Side-chain edits in a minibinder designed against a BolA family transcriptional regulator

The target is a BolA family transcriptional regulator from Bacteria candidate phyla.

Target sequence: MNKKELLKEMEDALSEMGIQVKYETITGDGGYCKYKDKECIILNRVLPMSARVSALKSILKDLLSKREDVFIKPVVRDSIYGDENDQNSQ

Starting binder sequence: DVEKEIEKRLKKAKKKVSDELGEDVSSNIPFGILPKSDKKNNKKKFLVFAIKPPSKDKKTKEKLDKLFEELADELEKEFPVEFYIFQ

Predicted structure:
């Protein structure tokens, strides 16, 4: 699965969890946000594809460790928990 | 000027955090304001962002959570604001 496809799949998985991914002009890379009962992810819109993928992987990994009844496609799960973690993007 | 009023409230909130929790806590809370057009009704909306600093003790974390919740409620009642807190 290429990075573009993986990014789309992760965005879709988060959306099914009720977590919208938004791209905005902000300071820094962005991250997981809460507002009252709403959850979202706001990422800096200038982030390259690889940084977007890394950020969403990290957030999803943390969310899945805290929520055990969430279904994620096997290929997406393998990408998130891949044995070879992203090692600082090599 | 709505954006300037929002900035004023954020400065006041940052001062309150400094007074209650110390300047080392408040200095790690950047705020940002992003004006956005709402195409549906031709009105401005403001996205307000805050970064919640990691806290080492539970008491500080609880006070920060409460202060951010109160600030969000105040801003949303008075201004066309969506307030987001980065975790």
């Amino acid at each position: 699965m290429n990075k573009k496809e993986l990014l789309k799949e992760m965005e879709d998985a988060l959306s099914e969890m009720g977590i919208q991914v938004k791209y905005e002009t902000i300071t820094g890379d962005g991250g997981y946000c809460k507002y009252k009962d709403k959850e979202c992810i706001i990422l800096n819109r200038v982030l390259p594809m690889s940084a977007r993928v890394s950020a969403l992987k990290s957030i999803l990994k943390d969310l899945l460790s805290k929520r055990e009844d969430v279904f994620i496609k096997p290929v997406v799960r393998d990408s998130i928990y891949g044995d070879e973690n992203d090692q600082n993007s090599q | 000027d709505v954006e300037k009023e929002i900035e004023k409230r954020l400065k006041k909130a940052k001062k309150k955090v400094s007074d209650e929790l110390g300047e080392d806590v408040s200095s790690n809370i950047p705020f940002g304001i992003l004006p956005k057009s709402d195409k549906k009704n031709n009105k401005k909306k403001f996205l307000v962002f805050a970064i919640k600093p990691p806290s080492k003790d539970k008491k500080t974390k609880e006070k920060l959570d409460k202060l951010f919740e109160e600030l969000a409620d105040e801003l949303e009642k008075e201004f066309p604001v969506e307030f987001y807190i980065f975790q």

Every structure and outcome described here is a computational prediction, and none has been measured in the laboratory.

The first candidate carries K36I, and with this edit the binder likely ranks below the starting design, the initial incumbent. A charged lysine in the binder's first strand gives way to a branched hydrocarbon. Neither version has a reliable placement on the target, so no contact explains the decline.

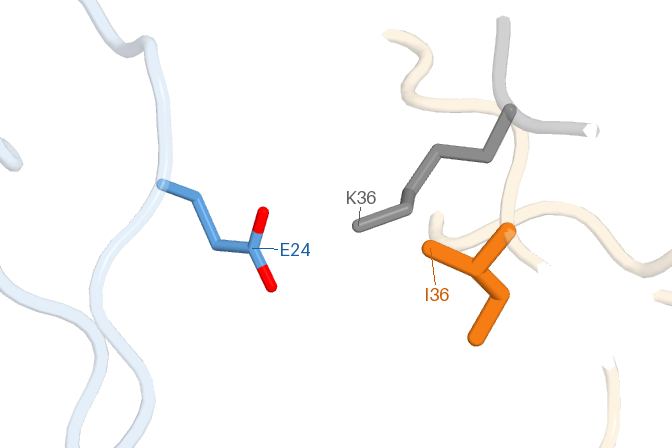
K36I is shown near target E24, with the old side chain in gray, the new one in orange and the target's residues in blue. In every panel, a dashed line is a polar contact in that particular model; the text follows the consensus of the predictions, so the two can differ.

Versus the incumbent, the I85Y variant is probably the weaker binder. The edit puts a large aromatic ring in the third strand, but the binding geometry is uncertain both before and after, and the cause remains open.

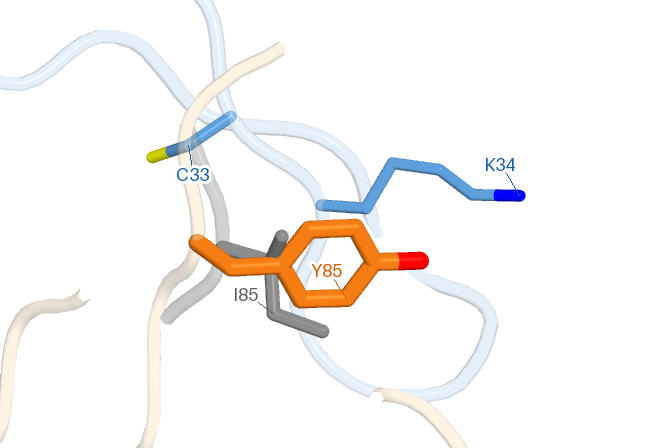
I85Y is shown with target C33 and K34.

The next candidate carries Q87N and is predicted to underperform the incumbent. The binder's terminal residue keeps its amide but is one carbon shorter. Again there is no dependable complex from which to read a reason.

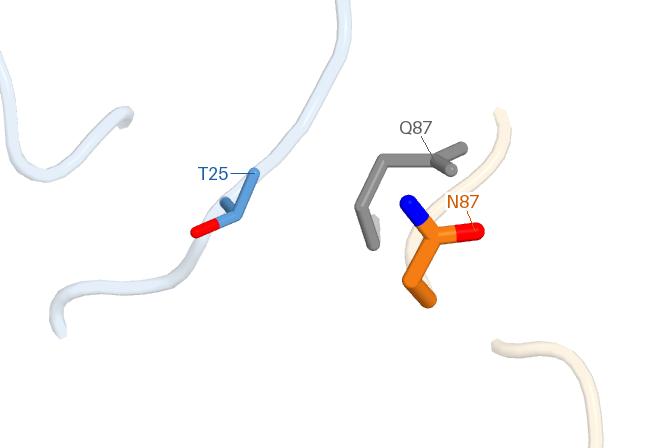
Q87N is shown with target T25, the old binder laid onto the new pose.

Should the binder carry F49Y and F83I together, its affinity is expected to hold roughly steady. The pair adds a hydroxyl in the second strand and removes a ring from the third. The placement stays unresolved, and the starting design remains the incumbent.

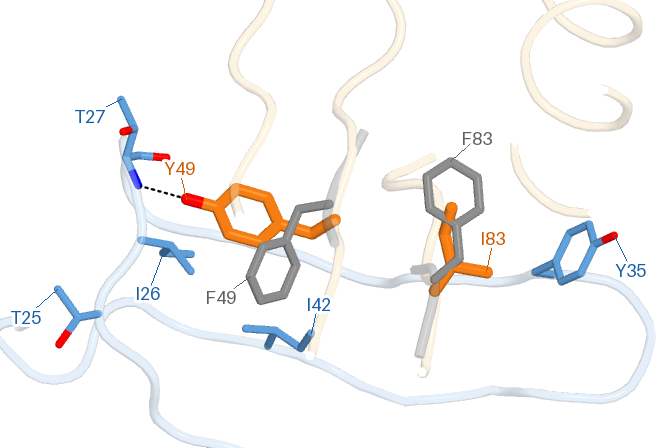
F49Y and F83I are shown with target T25, I26, T27, Y35 and I42.

Variant L34H behaves in the predictions as an improved binder. Where the leucine version has no settled position on the target, the histidine in the first strand rests against target I26 and hydrogen bonds to target T27. This loop mixes a hydrophobic side chain with polar groups, and a hydrogen bond that leucine's side chain cannot form plausibly helps to locate the binder on it. L34H is carried forward into the new incumbent.

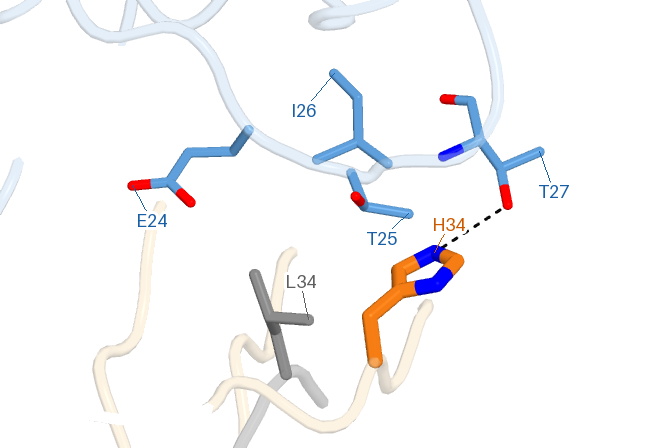
L34H is shown with target E24, T25, I26 and T27.

The binder with H34S is predicted to roughly match the incumbent. Serine gives up the histidine's contacts with target I26 and T27 and instead hydrogen bonds to the backbone of target T25. The ring therefore seems dispensable, provided that a compact polar group can still engage the loop. Histidine is retained.

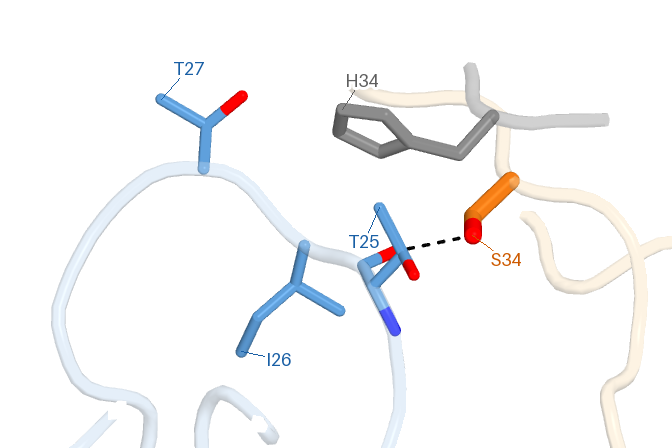
H34S is shown with target T25, I26 and T27.

With F83I, now made alone, the binder likely ranks alongside the incumbent. Phenylalanine and isoleucine both only graze target K34 and Y35, which suggests that this third-strand side chain contributes little directly to the interface. The edit is not kept.

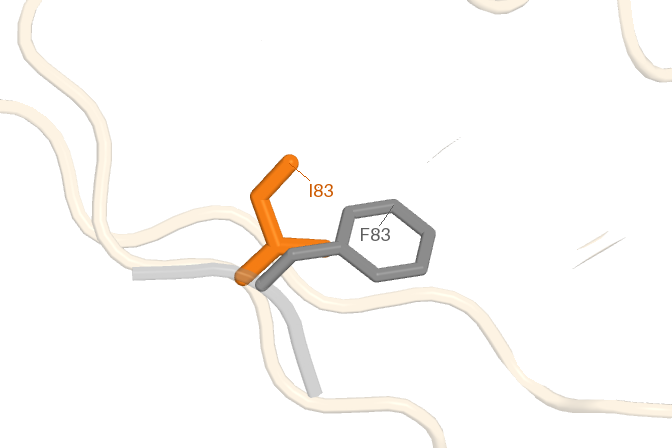
F83I is shown with no target residue close enough to be drawn.

Versus the incumbent, the L47R variant is probably the weaker binder. The leucine, in the second strand, lies against target E24. An arginine might be expected to pair with that glutamate, yet the complex loses its defined arrangement. A nearby opposite charge is apparently not enough, perhaps because the site favors a smaller aliphatic side chain.

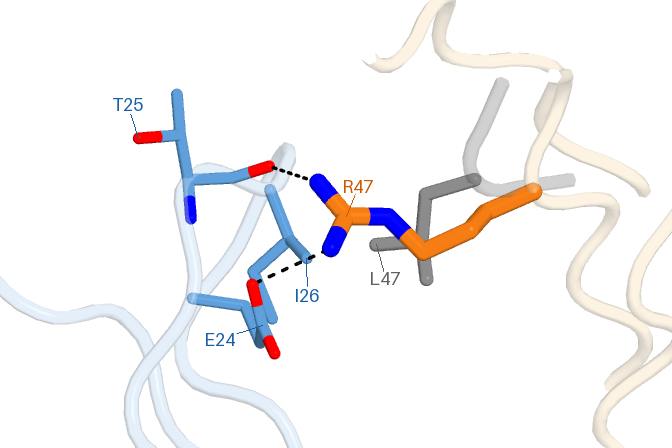
L47R is shown with target E24, T25 and I26.

A candidate carrying F86M is computed to bind about as well as the incumbent. The third-strand phenylalanine covers target G30, G31, C33 and I42, and methionine keeps this contact except at I42. Glycines leave the backbone accessible, and either nonpolar side chain seems able to lie across it. Phenylalanine stays.

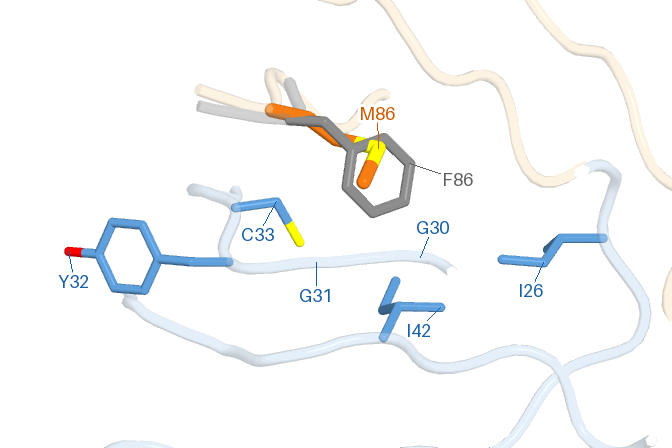
F86M is shown with target I26, G30, G31, Y32, C33 and I42.

Should the binder carry L47F, its affinity is predicted to fall. The leucine's contact with target E24 gives way to an uncertain placement of the whole binder. Phenylalanine preserves hydrophobicity, so its result, taken with that of arginine, points to size or shape as the constraint at this position.

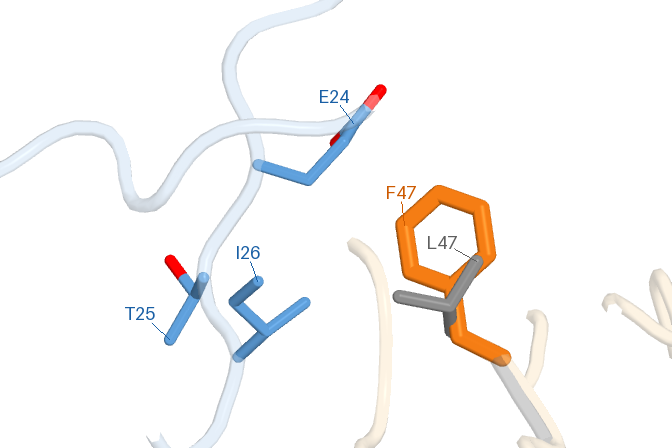
L47F is shown with target E24, T25 and I26.

Variant F86D is modelled as a compromised binder, and it no longer docks convincingly. Aspartate offers a short, charged group to the patch formed by target G30, G31, C33 and I42. Since methionine is tolerated, the likely difficulty is the loss of nonpolar cover, together with the cost of stripping water from a carboxylate.

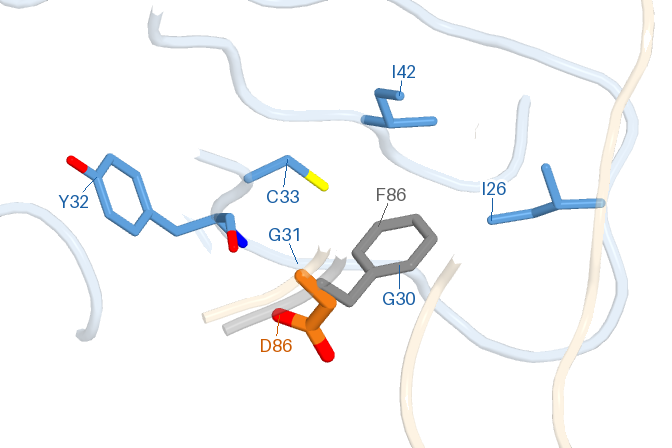
F86D is shown with target I26, G30, G31, Y32, C33 and I42.

The binder with Y84F and F86Y is predicted to underperform the incumbent and has no reliable pose. In the incumbent, binder Y84 hydrogen bonds to target K22 and nestles against target C33, Y35, C40 and I42. The edits remove its hydroxyl and add one at position 86, over the largely nonpolar glycine patch. Either change could be costly, and the pair does not separate them.

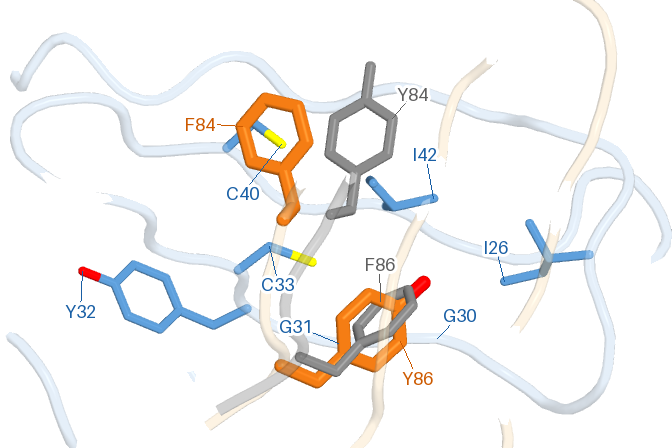
F86Y and Y84F are shown with target I26, G30, G31, Y32, C33, C40 and I42.

With E82A, the binder likely ranks below the incumbent. The third-strand glutamate leans on target Y35, whereas the alanine variant cannot be placed with confidence. Shortening the side chain may remove support for the target's ring, although an effect of the lost charge cannot be excluded.

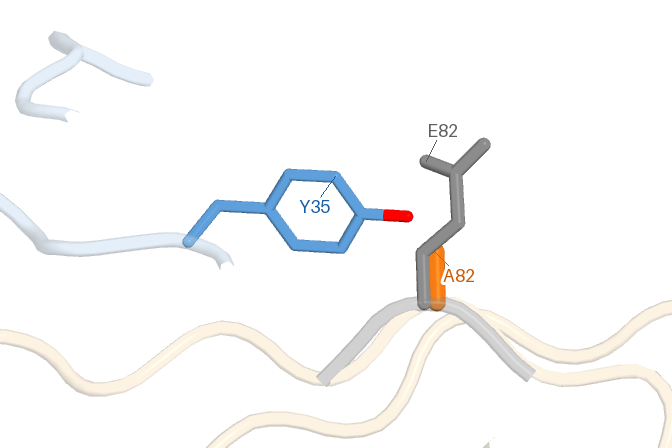
E82A is shown with target Y35.

Versus the incumbent, the H34K variant is probably the weaker binder. The histidine's packing on target I26 and hydrogen bond to target T27 are not replaced by any dependable interaction. Lysine can donate hydrogen bonds too, but it is long, flexible and charged, and may fit this loop less well than histidine or serine.

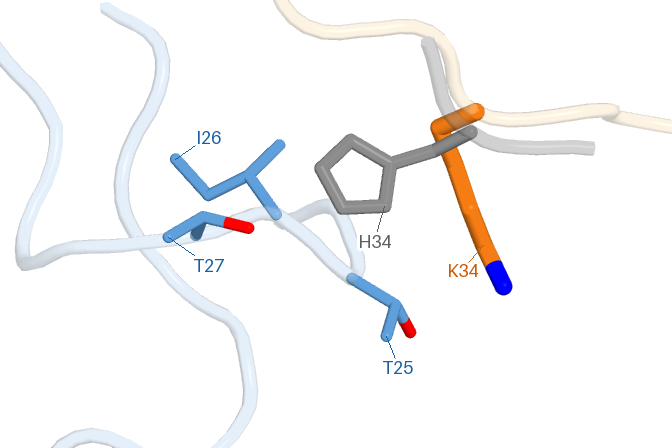
H34K is shown with target T25, I26 and T27.

A candidate carrying both K36H and I85Y is expected to bind less well than the incumbent, and its position on the target is unresolved. In the incumbent, binder K36 packs against target E24 and forms a salt bridge with it, while the backbone of binder I85 hydrogen bonds to that of target K34. A shorter, mostly neutral histidine would be a poor substitute in the ion pair. Tyrosine retains the backbone groups, so any harm from it is presumably indirect. I85Y alone also lowers the starting design's rank, but here the blame cannot be divided.

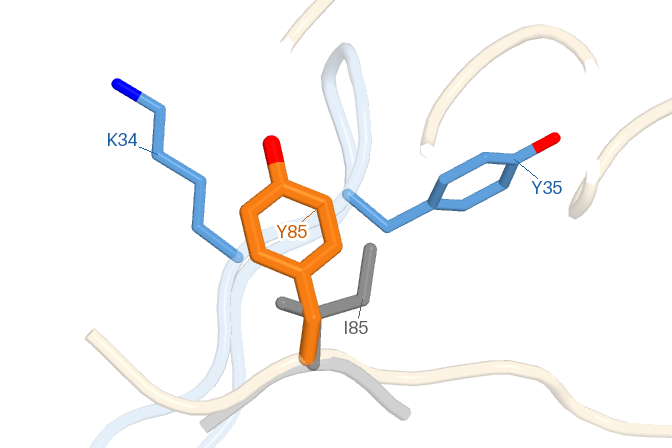
I85Y is shown with target K34 and Y35.

Should the binder carry F49Q, its affinity is predicted to rise by a large margin. The second-strand phenylalanine only brushes target T27, whereas glutamine packs against target I26 and T27 and hydrogen bonds to the T27 backbone. Nearby, binder H34 gains contact with target T25, and binder L47 with target I26. The slender, flexible amide appears to satisfy the loop's backbone and let its neighbors settle closer. The earlier tyrosine brought no such gain, though it was tried alongside F83I and without H34. F49Q joins L34H in the new incumbent.

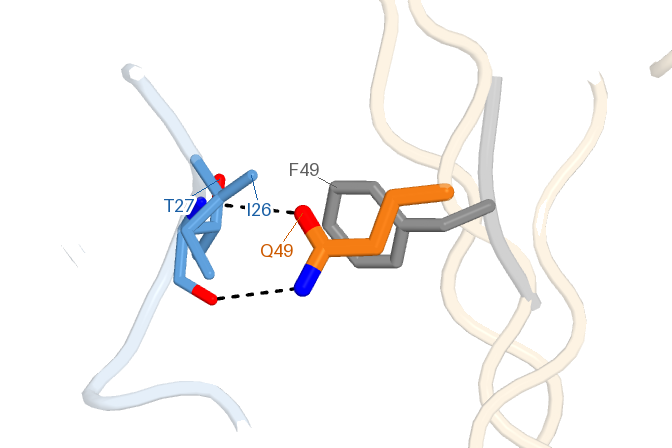
F49Q is shown with target I26 and T27.

Variant K36A with F83S behaves in the predictions as a compromised binder. Alanine at binder position 36 loses the salt bridge to target E24 and scarcely reaches that residue. At position 83, serine skims target K34 and Y35 much as phenylalanine does, and loses a marginal contact with target K36. A new salt bridge between binder E76 and target K36 does not make up the deficit. The broken ion pair with E24 is the more obvious suspect, but F83S could also unsettle the binder's own fold.

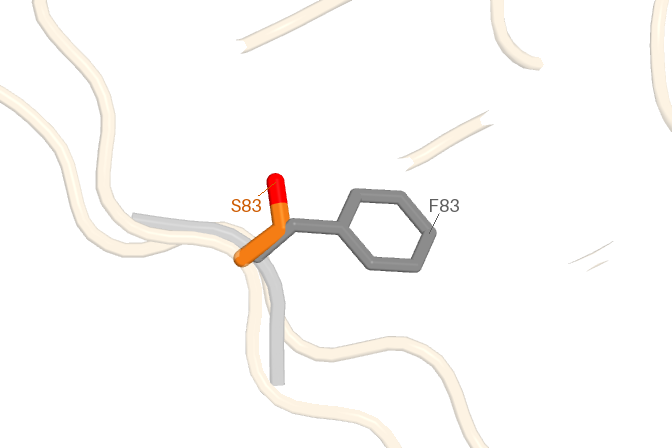
F83S is shown with no target residue close enough to be drawn.

The binder with G32F and E76Q is predicted to outbind the incumbent. The first-strand glycine has no persistent contact with the target, and the phenylalanine that replaces it packs against target T27. In the third helix, E76 rests on target K36, whereas Q76 merely grazes target Y35. The contacts also shift elsewhere: binder E69 now packs against target Y35 and K36 and hydrogen bonds to the K36 backbone, while binder E82 leaves target Y35 and binder Y84 leaves target C33 and Y35. The gain may come from extra cover on the loop, from the altered helix contacts or from both, since neither edit is tested alone. Both are carried forward.

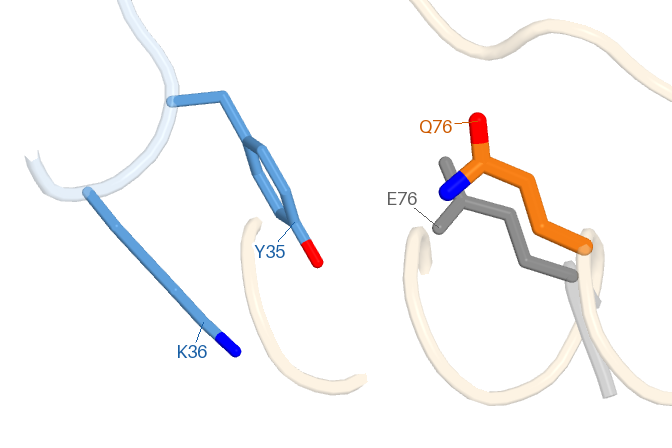
E76Q is shown with target Y35 and K36.

This design, combining G32F, L34H, F49Q and E76Q, is the best overall. It is predicted to bind far better than the starting design, and its interface is modelled with confidence.

Final binder sequence: DVEKEIEKRLKKAKKKVSDELGEDVSSNIPFFIHPKSDKKNNKKKFLVQAIKPPSKDKKTKEKLDKLFEELADELQKEFPVEFYIFQ

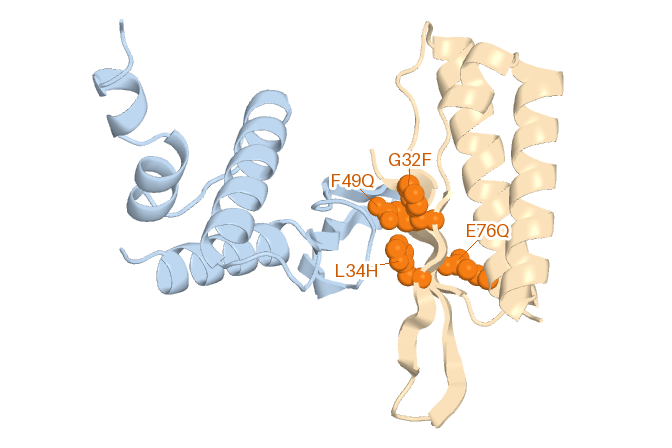
The whole final complex is shown with the target in pale blue, the binder in pale orange and the side chains that differ from the start as orange spheres.

The predictions favor a binder that meets the target's T25 to T27 loop with uncharged hydrogen-bonding side chains. Histidine or serine serves at binder position 34, where leucine and lysine fare worse, and glutamine at 49 brings the largest single gain. F32 adds packing on target T27, though its separate value is unknown. Beside the loop, the models favor leucine at 47 over arginine or phenylalanine, and a lysine at 36 paired with target E24. Every candidate that replaces this lysine ranks lower.

Along the target's Y32 to K34 strand, binder I85 and Q87 supply backbone hydrogen bonds, and both are best left unchanged, since tyrosine at 85 and asparagine at 87 each lower the starting design's rank. Position 86 favors a sizeable nonpolar side chain, phenylalanine or methionine, over target G30, G31 and C33, and aspartate is to be avoided there. Binder Y84 offers a hydrogen bond to target K22 and packing on target C40 and I42, while position 83 tolerates isoleucine. In the third helix, binder E69, A72 and D73 contact target Y35, and D73 forms a salt bridge with target K36, although none of these is tested by an edit. Binder E82 ends up near the like charge of target E24, but its earlier replacement by alanine is unfavorable, so the predictions give no support to simply trimming it away.